Designing a minibinder against a halobacterial CopG family regulator

The starting design is a helical minibinder of 89 residues that lays its second, third and fourth helices against the helices of its target, a CopG family transcriptional regulator from Halobacteria.

Starting design: MSFEERLKDVAESSKSPVIKKAAKEALKLYKKYEKKEKKGKLSDDDKLDLKIVRLAAALIIAAAADENGDDEVYEEALDFADEIMEELA

Target, possibly one domain of the protein: MPQTAFETVETMLTSVQSEVDDPELRFKLRTSRQLLRLLKEQKEAGREALAETDLDDSTRENLEQLGYLE

A model of the two together, with the target as the first chain:
């Protein structure tokens, strides 16, 4: 799998953090890395959950009509 | 000076090899997504990725500004990073 923008940017920010002593900037770097990791996990979890349902077209349409899928 | 111009300046002139390398990589990614945007090929995932690249660029610019004692650029870069984080959250 090609490296994602999340992984590339996280590595980049980790390197920058190693060069920074300023507490406010270090905090923002840490917070940003945590946010990126969370967003990546949410994206991957959503993609995996949908792939695992194995829904046919009829079932998907019924779930959408009932409001379970939008 | 534009955000891209500030990033280029960091990539060329930062005293830190680590910050300089990070700026070069962020600029490369930014231009990749900018090309996709101009061709109308920027997917929803690409739009998220571009925001992430802009966040990284803002923090890299802030690091370089801190290195140089450029308080105004530092604060502007951190404000921009905060705005992006709010959009992502």
């Amino acid at each position: 799998m090609p490296q994602t923008a999340f992984e590339t940017v996280e590595t980049m920010l980790t390197s920058v953090q190693s060069e920074v002593d300023d507490p406010e900037l270090r905090f923002k770097l840490r917070t940003s890395r945590q946010l990126l990791r969370l967003l990546k996990e949410q994206k991957e979890a959503g993609r995996e959950a949908l792939a695992e349902t194995d829904l046919d077209d009829s079932t998907r349409e019924n779930l959408e009509q009932l409001g379970y899928l939008e | 000076m534009s955000f891209e111009e500030r990033l280029k300046d960091v990539a060329e002139s930062s005293k830190s090899p680590v910050i300089k390398k990070a700026a070069k990589e962020a600029l490369k990614l930014y231009k990749k997504y900018e090309k996709k945007e101009k061709k109308g090929k920027l997917s929803d995932d690409d739009k998220l990725d571009l925001k992430i690249v802009r966040l990284a660029a803002a923090l890299i610019i802030a690091a370089a500004a801190d290195e140089n004692g450029d308080d105004e650029v530092y604060e502007e870069a951190l404000d921009f990073a905060d705005e992006i984080m709010e959009e992502l959250a």

All structures and changes in binding described here are computed predictions, not measurements.

On binder helix 3, Ile52, Ala56 and Leu59 cover a hydrophobic strip formed by target Phe6, Val9, Leu13, Leu29 and Leu36. Helix 2 lies by target Met12 and Glu19, while helix 4 runs from the charged target residues Asp22, Glu24 and Lys28 to target Leu35 and Leu39. Each variant is built on and compared with the parent, the best design so far. Mutations and residues belong to the binder unless marked as the target's.

What do p.Ala56Ser, p.Tyr74Asp and p.Leu78Phe do to the starting design? Together they are predicted to be deleterious. Tyr74 on helix 4 hydrogen-bonds to target Asp22 and rests against target Leu25; aspartate does neither and brings a negative charge toward an acidic patch, a plausible cause. Ser56 keeps alanine's contacts and Phe78 additionally reaches target Leu25, but Ile60 loses target Met12.

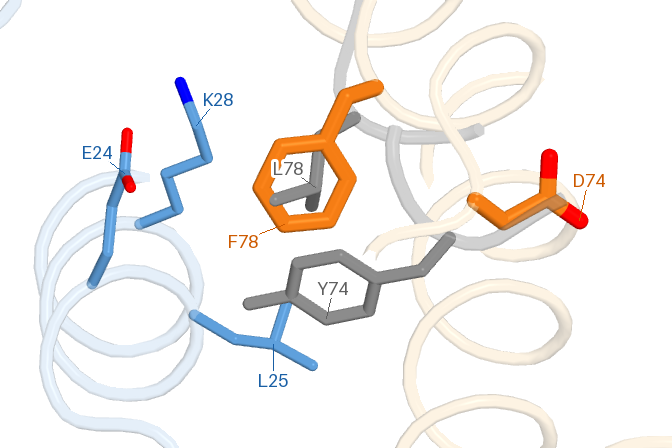
p.Leu78Phe and p.Tyr74Asp by target Glu24, Leu25 and Lys28, with the parent laid onto the new pose (old side chains gray, new ones orange, target residues blue). Only one of the repeated predictions is pictured each time, with dashes for its possible hydrogen bonds; the discussion ignores those that don't recur across predictions.

How does a variant with p.Ile52Val, p.Asp66Ser and p.Tyr74Lys fare? It is predicted to be neutral, so the parent stays. Valine keeps isoleucine's hydrophobic partners, Ser66 removes a like charge near target Asp22, and Lys74 forms a salt bridge to that aspartate. Positions 62 and 74 both lose target Leu25, which may cancel the electrostatic gain.

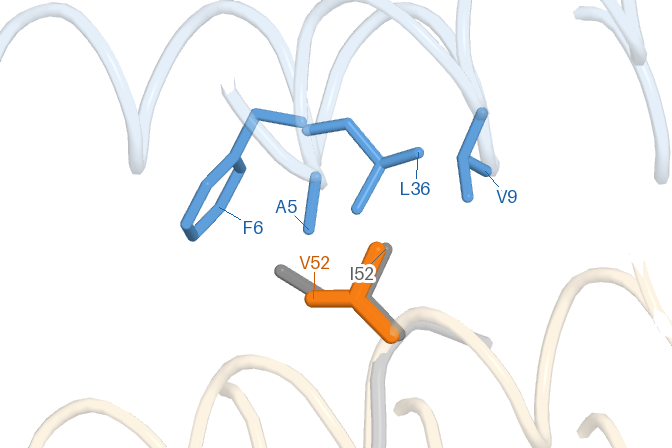
p.Ile52Val among target Ala5, Phe6, Val9 and Leu36.

What about p.Leu55Lys, p.Ala62Val, p.Leu78Arg and p.Asp82Asn? This set is predicted to be strongly deleterious, and the binder cannot be reliably placed on the target. In the parent, Leu78 lies against target Lys28 and Asp82 pairs with its charge. Adding arginine while removing the acid could repel that lysine, and Val62 may crowd target Leu25.

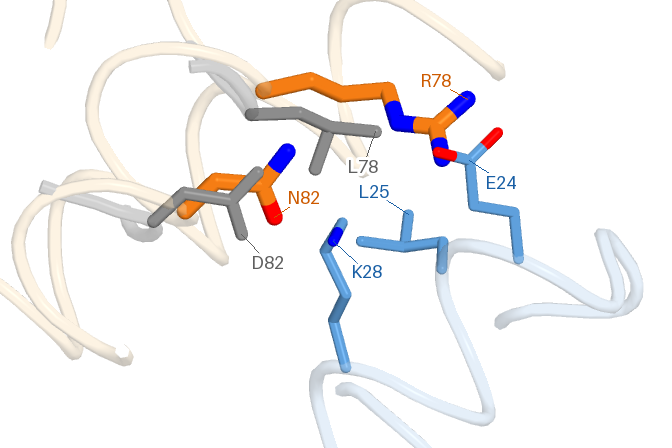
p.Leu78Arg and p.Asp82Asn, laid onto the parent's pose, by target Glu24, Leu25 and Lys28.

What follows from p.Ile60Val, p.Asp66Glu and p.Leu78Met? The variant is predicted to be neutral and is not kept. Met78 adds target Leu25 to its partners, and Glu66 reaches target Asp22 but still shares its charge. The shorter Val60 only grazes target Met12. Gains and losses, here and elsewhere, appear to balance.

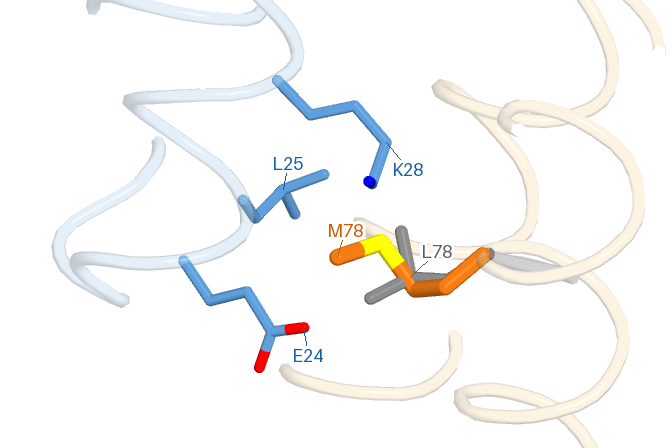
p.Leu78Met beside target Glu24, Leu25 and Lys28.

How do p.Ala64Val, p.Tyr74Lys and p.Glu76Lys compare with the parent? They are predicted to be neutral. Positions 64 and 76 make no lasting target contact before or after. Lys74 again trades tyrosine's hydrogen bond and packing for a salt bridge to target Asp22, and Ala62 again loses target Leu25, suggesting a roughly even exchange.

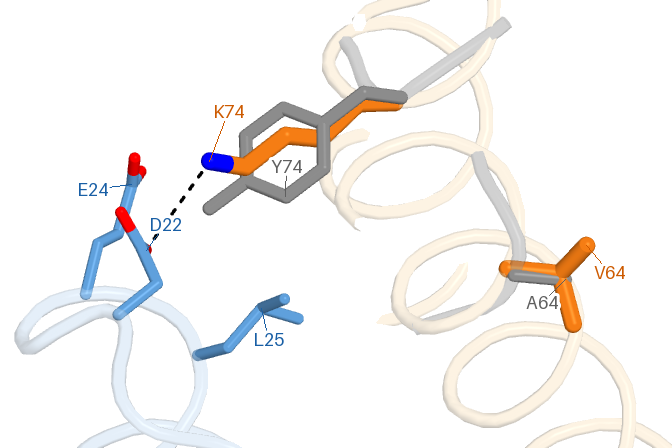
p.Tyr74Lys and p.Ala64Val, with target Asp22, Glu24 and Leu25.

What happens with p.Ser16Asn, p.Ala62Ile and p.Met85Ile? The combination is predicted to be strongly deleterious, leaving no trustworthy model of the complex. In the parent, the loop residue Ser16 hydrogen-bonds to target Glu19, Ala62 meets target Leu25, and Met85 covers target Ser32 and Leu35. Branched isoleucine may fit poorly at either helical site, though the three effects cannot be separated.

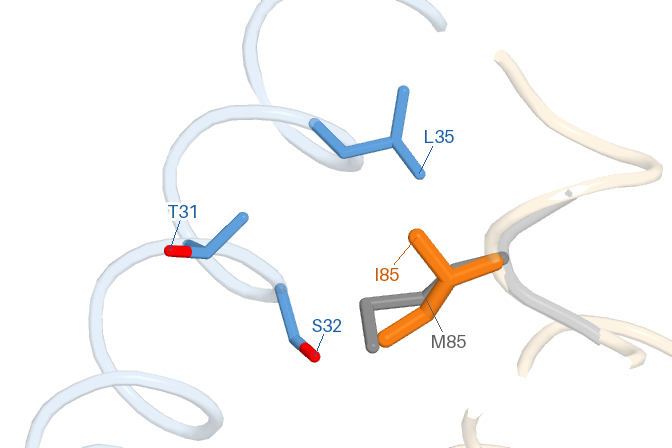
p.Met85Ile, laid onto the parent's pose, by target Thr31, Ser32 and Leu35.

And p.Ala22Gly, p.Glu25Phe and p.Ala62Gln? These too are predicted to be strongly deleterious, with the binding mode unresolved. Ala22 and Glu25 only brush target Met12 in the parent, and glycine may loosen helix 2. This is also another enlargement of Ala62, which suggests limited room beside target Leu25.

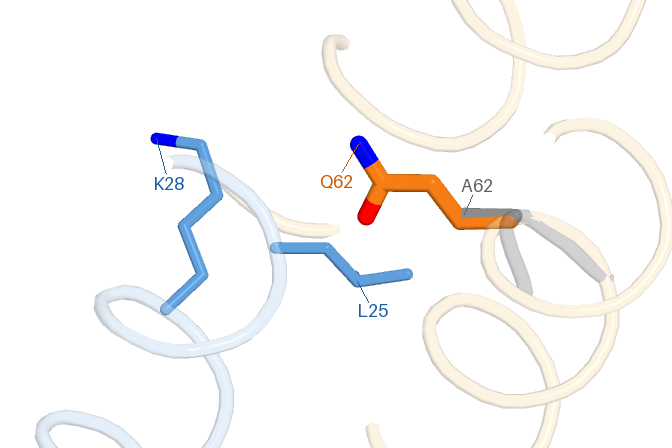
p.Ala62Gln, laid onto the parent's pose, by target Leu25 and Lys28.

What is the effect of p.Asp45Tyr, p.Tyr74Asn and p.Leu88Asp? It is predicted to be strongly deleterious, and no dependable arrangement emerges. Tyrosine cannot reproduce the salt bridge from Asp45 to target Lys43, and Asn74 lacks the ring that covers target Leu25. Asp88 puts a charge where leucine meets target Leu35 and Leu39. Any of these could contribute.

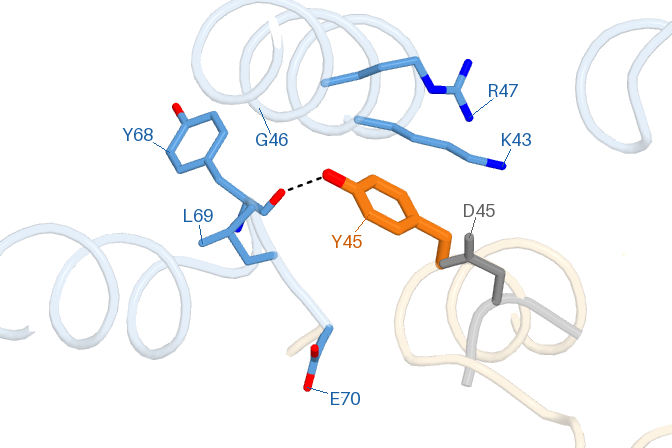
p.Asp45Tyr with target Lys43, Gly46, Arg47, Tyr68, Leu69 and Glu70.

Where do p.Asp66Ser, p.Glu75Arg and p.Met85Phe lead? The variant is predicted to be beneficial and becomes the parent. Asp66 and Glu75 sit near like charges, target Asp22 and Glu24 respectively; serine removes the first repulsion, and arginine turns the second into a salt bridge. Phe85 keeps target Ser32 and Leu35 and adds target Thr31. Since Ser66 also appears in a neutral variant, the other two mutations are likelier contributors, though neither is isolated.

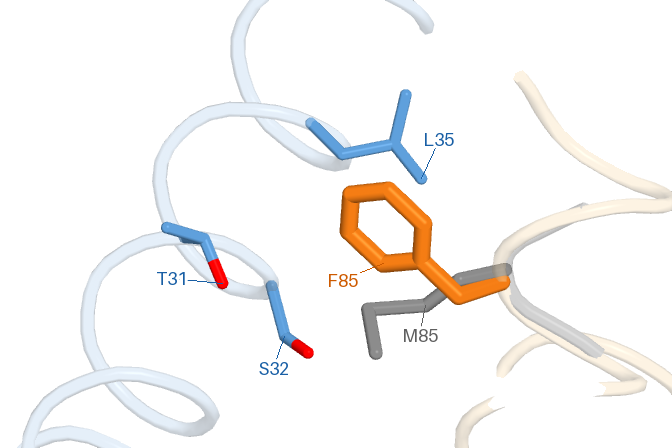
p.Met85Phe against target Thr31, Ser32 and Leu35.

How does this parent respond to p.Val18Leu, p.Ala56Leu and p.Leu88Glu? The mutations are predicted to be strongly deleterious, and the modelled placement is too uncertain to give contacts. Val18 in the parent lies against target Ser15 and Glu19, and Ala56 against target Val9 and Leu13, so added bulk might matter. Position 88 again receives an acid beside target leucines, a likely mismatch.

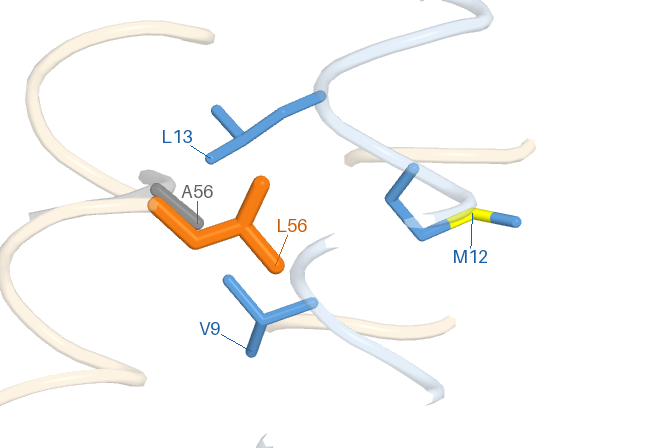
p.Ala56Leu with target Val9, Met12 and Leu13.

What comes of p.Ala62Leu, p.Ala63Val and p.Phe85Met? They are predicted to be deleterious. Leu62 still meets target Leu25, and Val63 settles against target Val16 and Val20, but Tyr74 loses its hydrogen bond and Arg75 its salt bridge. Extra bulk on helix 3 may disturb those polar pairs on helix 4. Returning to Met85 also gives up target Thr31.

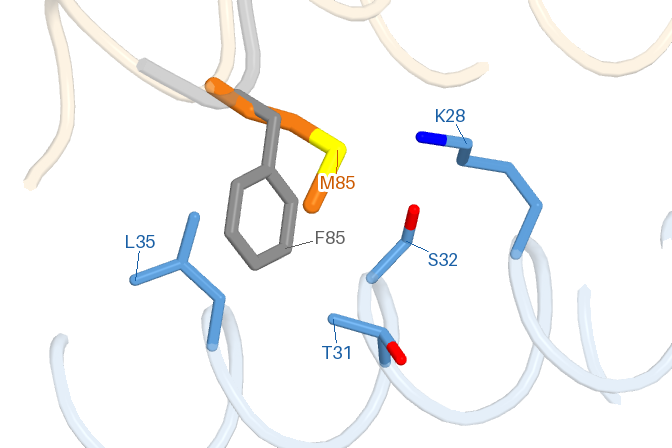
p.Phe85Met by target Lys28, Thr31, Ser32 and Leu35.

What if p.Asp49Met, p.Ile52Val, p.Ala56Leu and p.Phe85Tyr come together? The result is predicted to be neutral. Met49 picks up target Phe6 as Val52 releases it, and Tyr85 keeps phenylalanine's partners. Leu56 reaches target Met12, while Ala26 and Ile60 lose it. Leucine is therefore tolerated at 56 in this setting, which points toward Glu88 or Leu18 as the trouble in the earlier Leu56 variant.

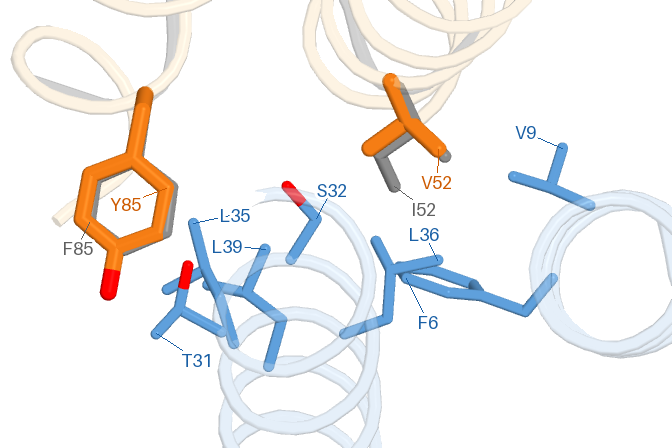
p.Ile52Val and p.Phe85Tyr with target Phe6, Val9, Thr31, Ser32, Leu35, Leu36 and Leu39.

How do p.Leu29Pro, p.Ile60Val and p.Phe85His turn out? This variant is predicted to be deleterious. His85 retains the ring's contacts and adds a hydrogen bond to target Ser32, while Val60 draws back from target Met12 and Pro29 loses leucine's faint contacts. These shifts explain little; proline, lacking a backbone amide hydrogen, may instead disrupt helix 2.

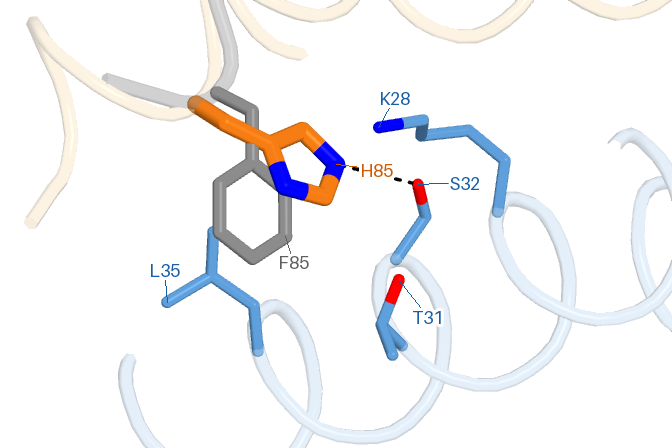
p.Phe85His by target Lys28, Thr31, Ser32 and Leu35.

What do p.Ala22Asn, p.Glu25Gln, p.Leu48Glu and p.Ala64Gly bring? They are predicted to be beneficial, and all four carry forward. On helix 2, glancing contacts become fuller: Asn22 lies against target Met12 and Val16, and Gln25 against target Met12. These uncharged amides may cover the hydrophobic edge while staying hydrated. That could outweigh the losses, which include position 48's contact with target Phe6. Position 64 remains off the interface.

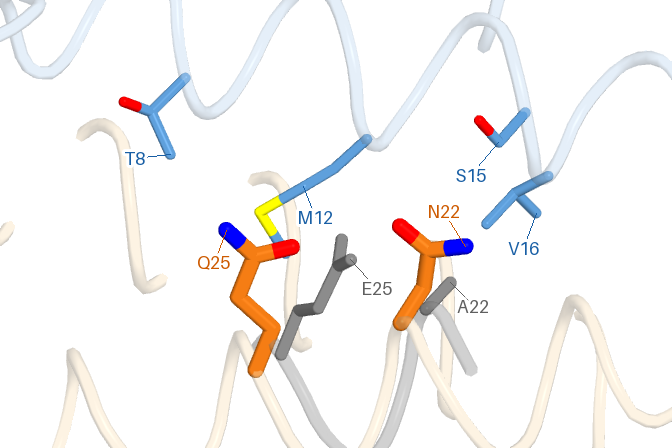
p.Ala22Asn and p.Glu25Gln by target Thr8, Met12, Ser15 and Val16.

What results from p.Ala26Ser, p.Leu29Tyr, p.Ala62Lys and p.Leu78Met? The set is predicted to be strongly deleterious. Ser26 and Tyr29 engage target Met12 and Thr8 respectively, and positions 62 and 78 keep their partners. However, Tyr74 leaves target Leu25 and gains a hydrogen bond to target Glu24, whose salt bridge with Arg75 disappears. As with Leu62, a long side chain at 62 may be upsetting its neighbours.

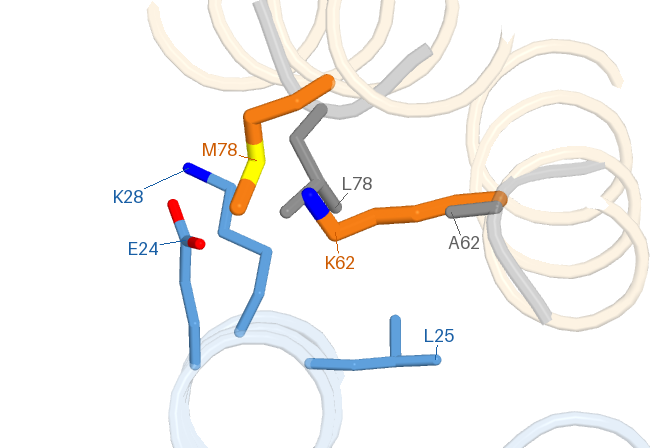
p.Leu78Met and p.Ala62Lys by target Glu24, Leu25 and Lys28.

How about p.Val18Ile, p.Asp44Ala and p.Ile52Val? These are predicted to be neutral, and the parent stands. Ile18 still meets target Ser15 and Glu19, Ala44 still meets target Gln65, and Val52 stays on the hydrophobic strip. Glu48 gains target Phe6, but otherwise the contacts are unchanged, in keeping with the outcome.

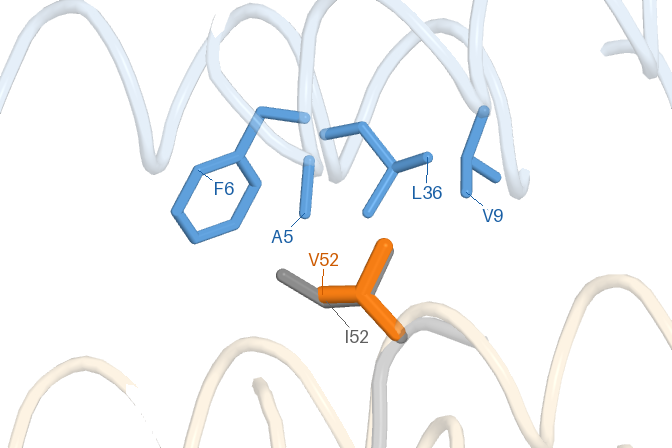
p.Ile52Val beside target Ala5, Phe6, Val9 and Leu36.

What does p.Ile52Val do alongside p.Arg54Lys and p.Ala56Gly? The combination is predicted to be beneficial and is kept. Val52 adds target Ala5, Gly56 only skims target Val9 and Leu13, and position 54 has no stable contact either way. Asp44 gains a backbone-to-backbone hydrogen bond with target Gln65, Asp45 reaches target Gly67 and Glu48 meets target Phe6, although Ile60 and Leu88 lose some packing. Smaller side chains may let helix 3 settle closer. Val52 alone is an unlikely explanation, since the other variants carrying it are neutral.

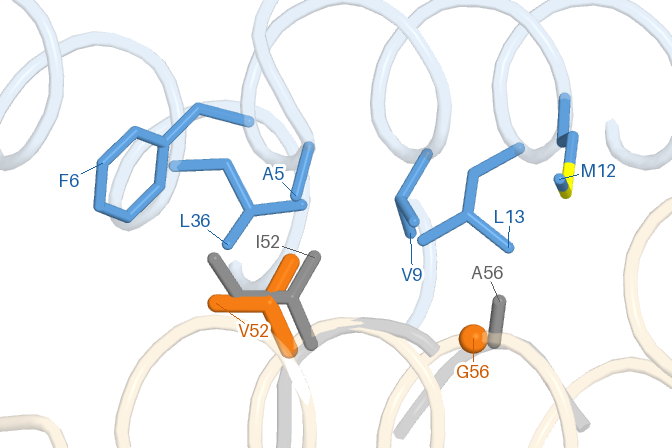
p.Ile52Val and p.Ala56Gly with target Ala5, Phe6, Val9, Met12, Leu13 and Leu36.

This last variant is the best overall and is predicted to be a large improvement on the start. It carries p.Ala22Asn, p.Glu25Gln, p.Leu48Glu, p.Ile52Val, p.Arg54Lys, p.Ala56Gly, p.Ala64Gly, p.Asp66Ser, p.Glu75Arg and p.Met85Phe.

Final design: MSFEERLKDVAESSKSPVIKKNAKQALKLYKKYEKKEKKGKLSDDDKEDLKVVKLGAALIIAAGASENGDDEVYREALDFADEIFEELA

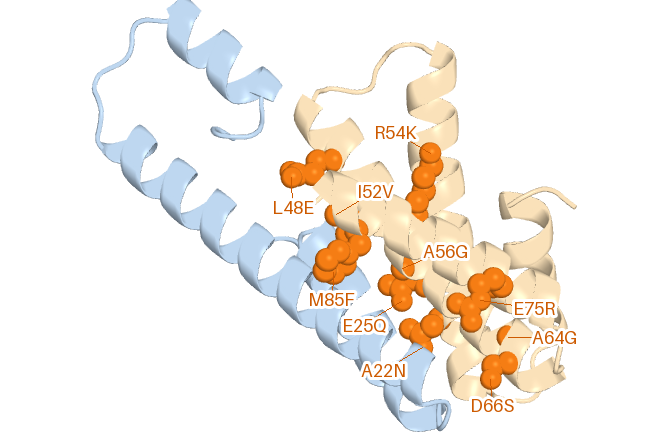
The final complex, with the target pale blue, the binder pale orange and side chains that differ from the start as orange spheres.

What, then, does this target want from a binder? The predictions favor a hydrophobic centre: valine or isoleucine at 52 and leucine at 59 on the target's nonpolar strip, leucine or methionine at 78, an aromatic ring at 85 over target Thr31, Ser32 and Leu35, and leucine at 88. Glycine at 56 accompanies Val52 in the best design, though leucine can be tolerated there. Neutral amides at 22 and 25 suit the area around target Met12.

Around that centre, the predictions favor complementary polar groups: Arg75 for target Glu24, Asp82 for target Lys28, Asp45 and Glu48 for target Lys43, Ser16 for target Glu19, and tyrosine or lysine at 74 for target Asp22, with an uncharged residue at 66. They disfavor anything larger than alanine at 62, acids at 88, short polar residues at 74 and proline within helix 2. Because every variant combines mutations, each preference is an inference, best supported where the pattern recurs, as it does at position 62.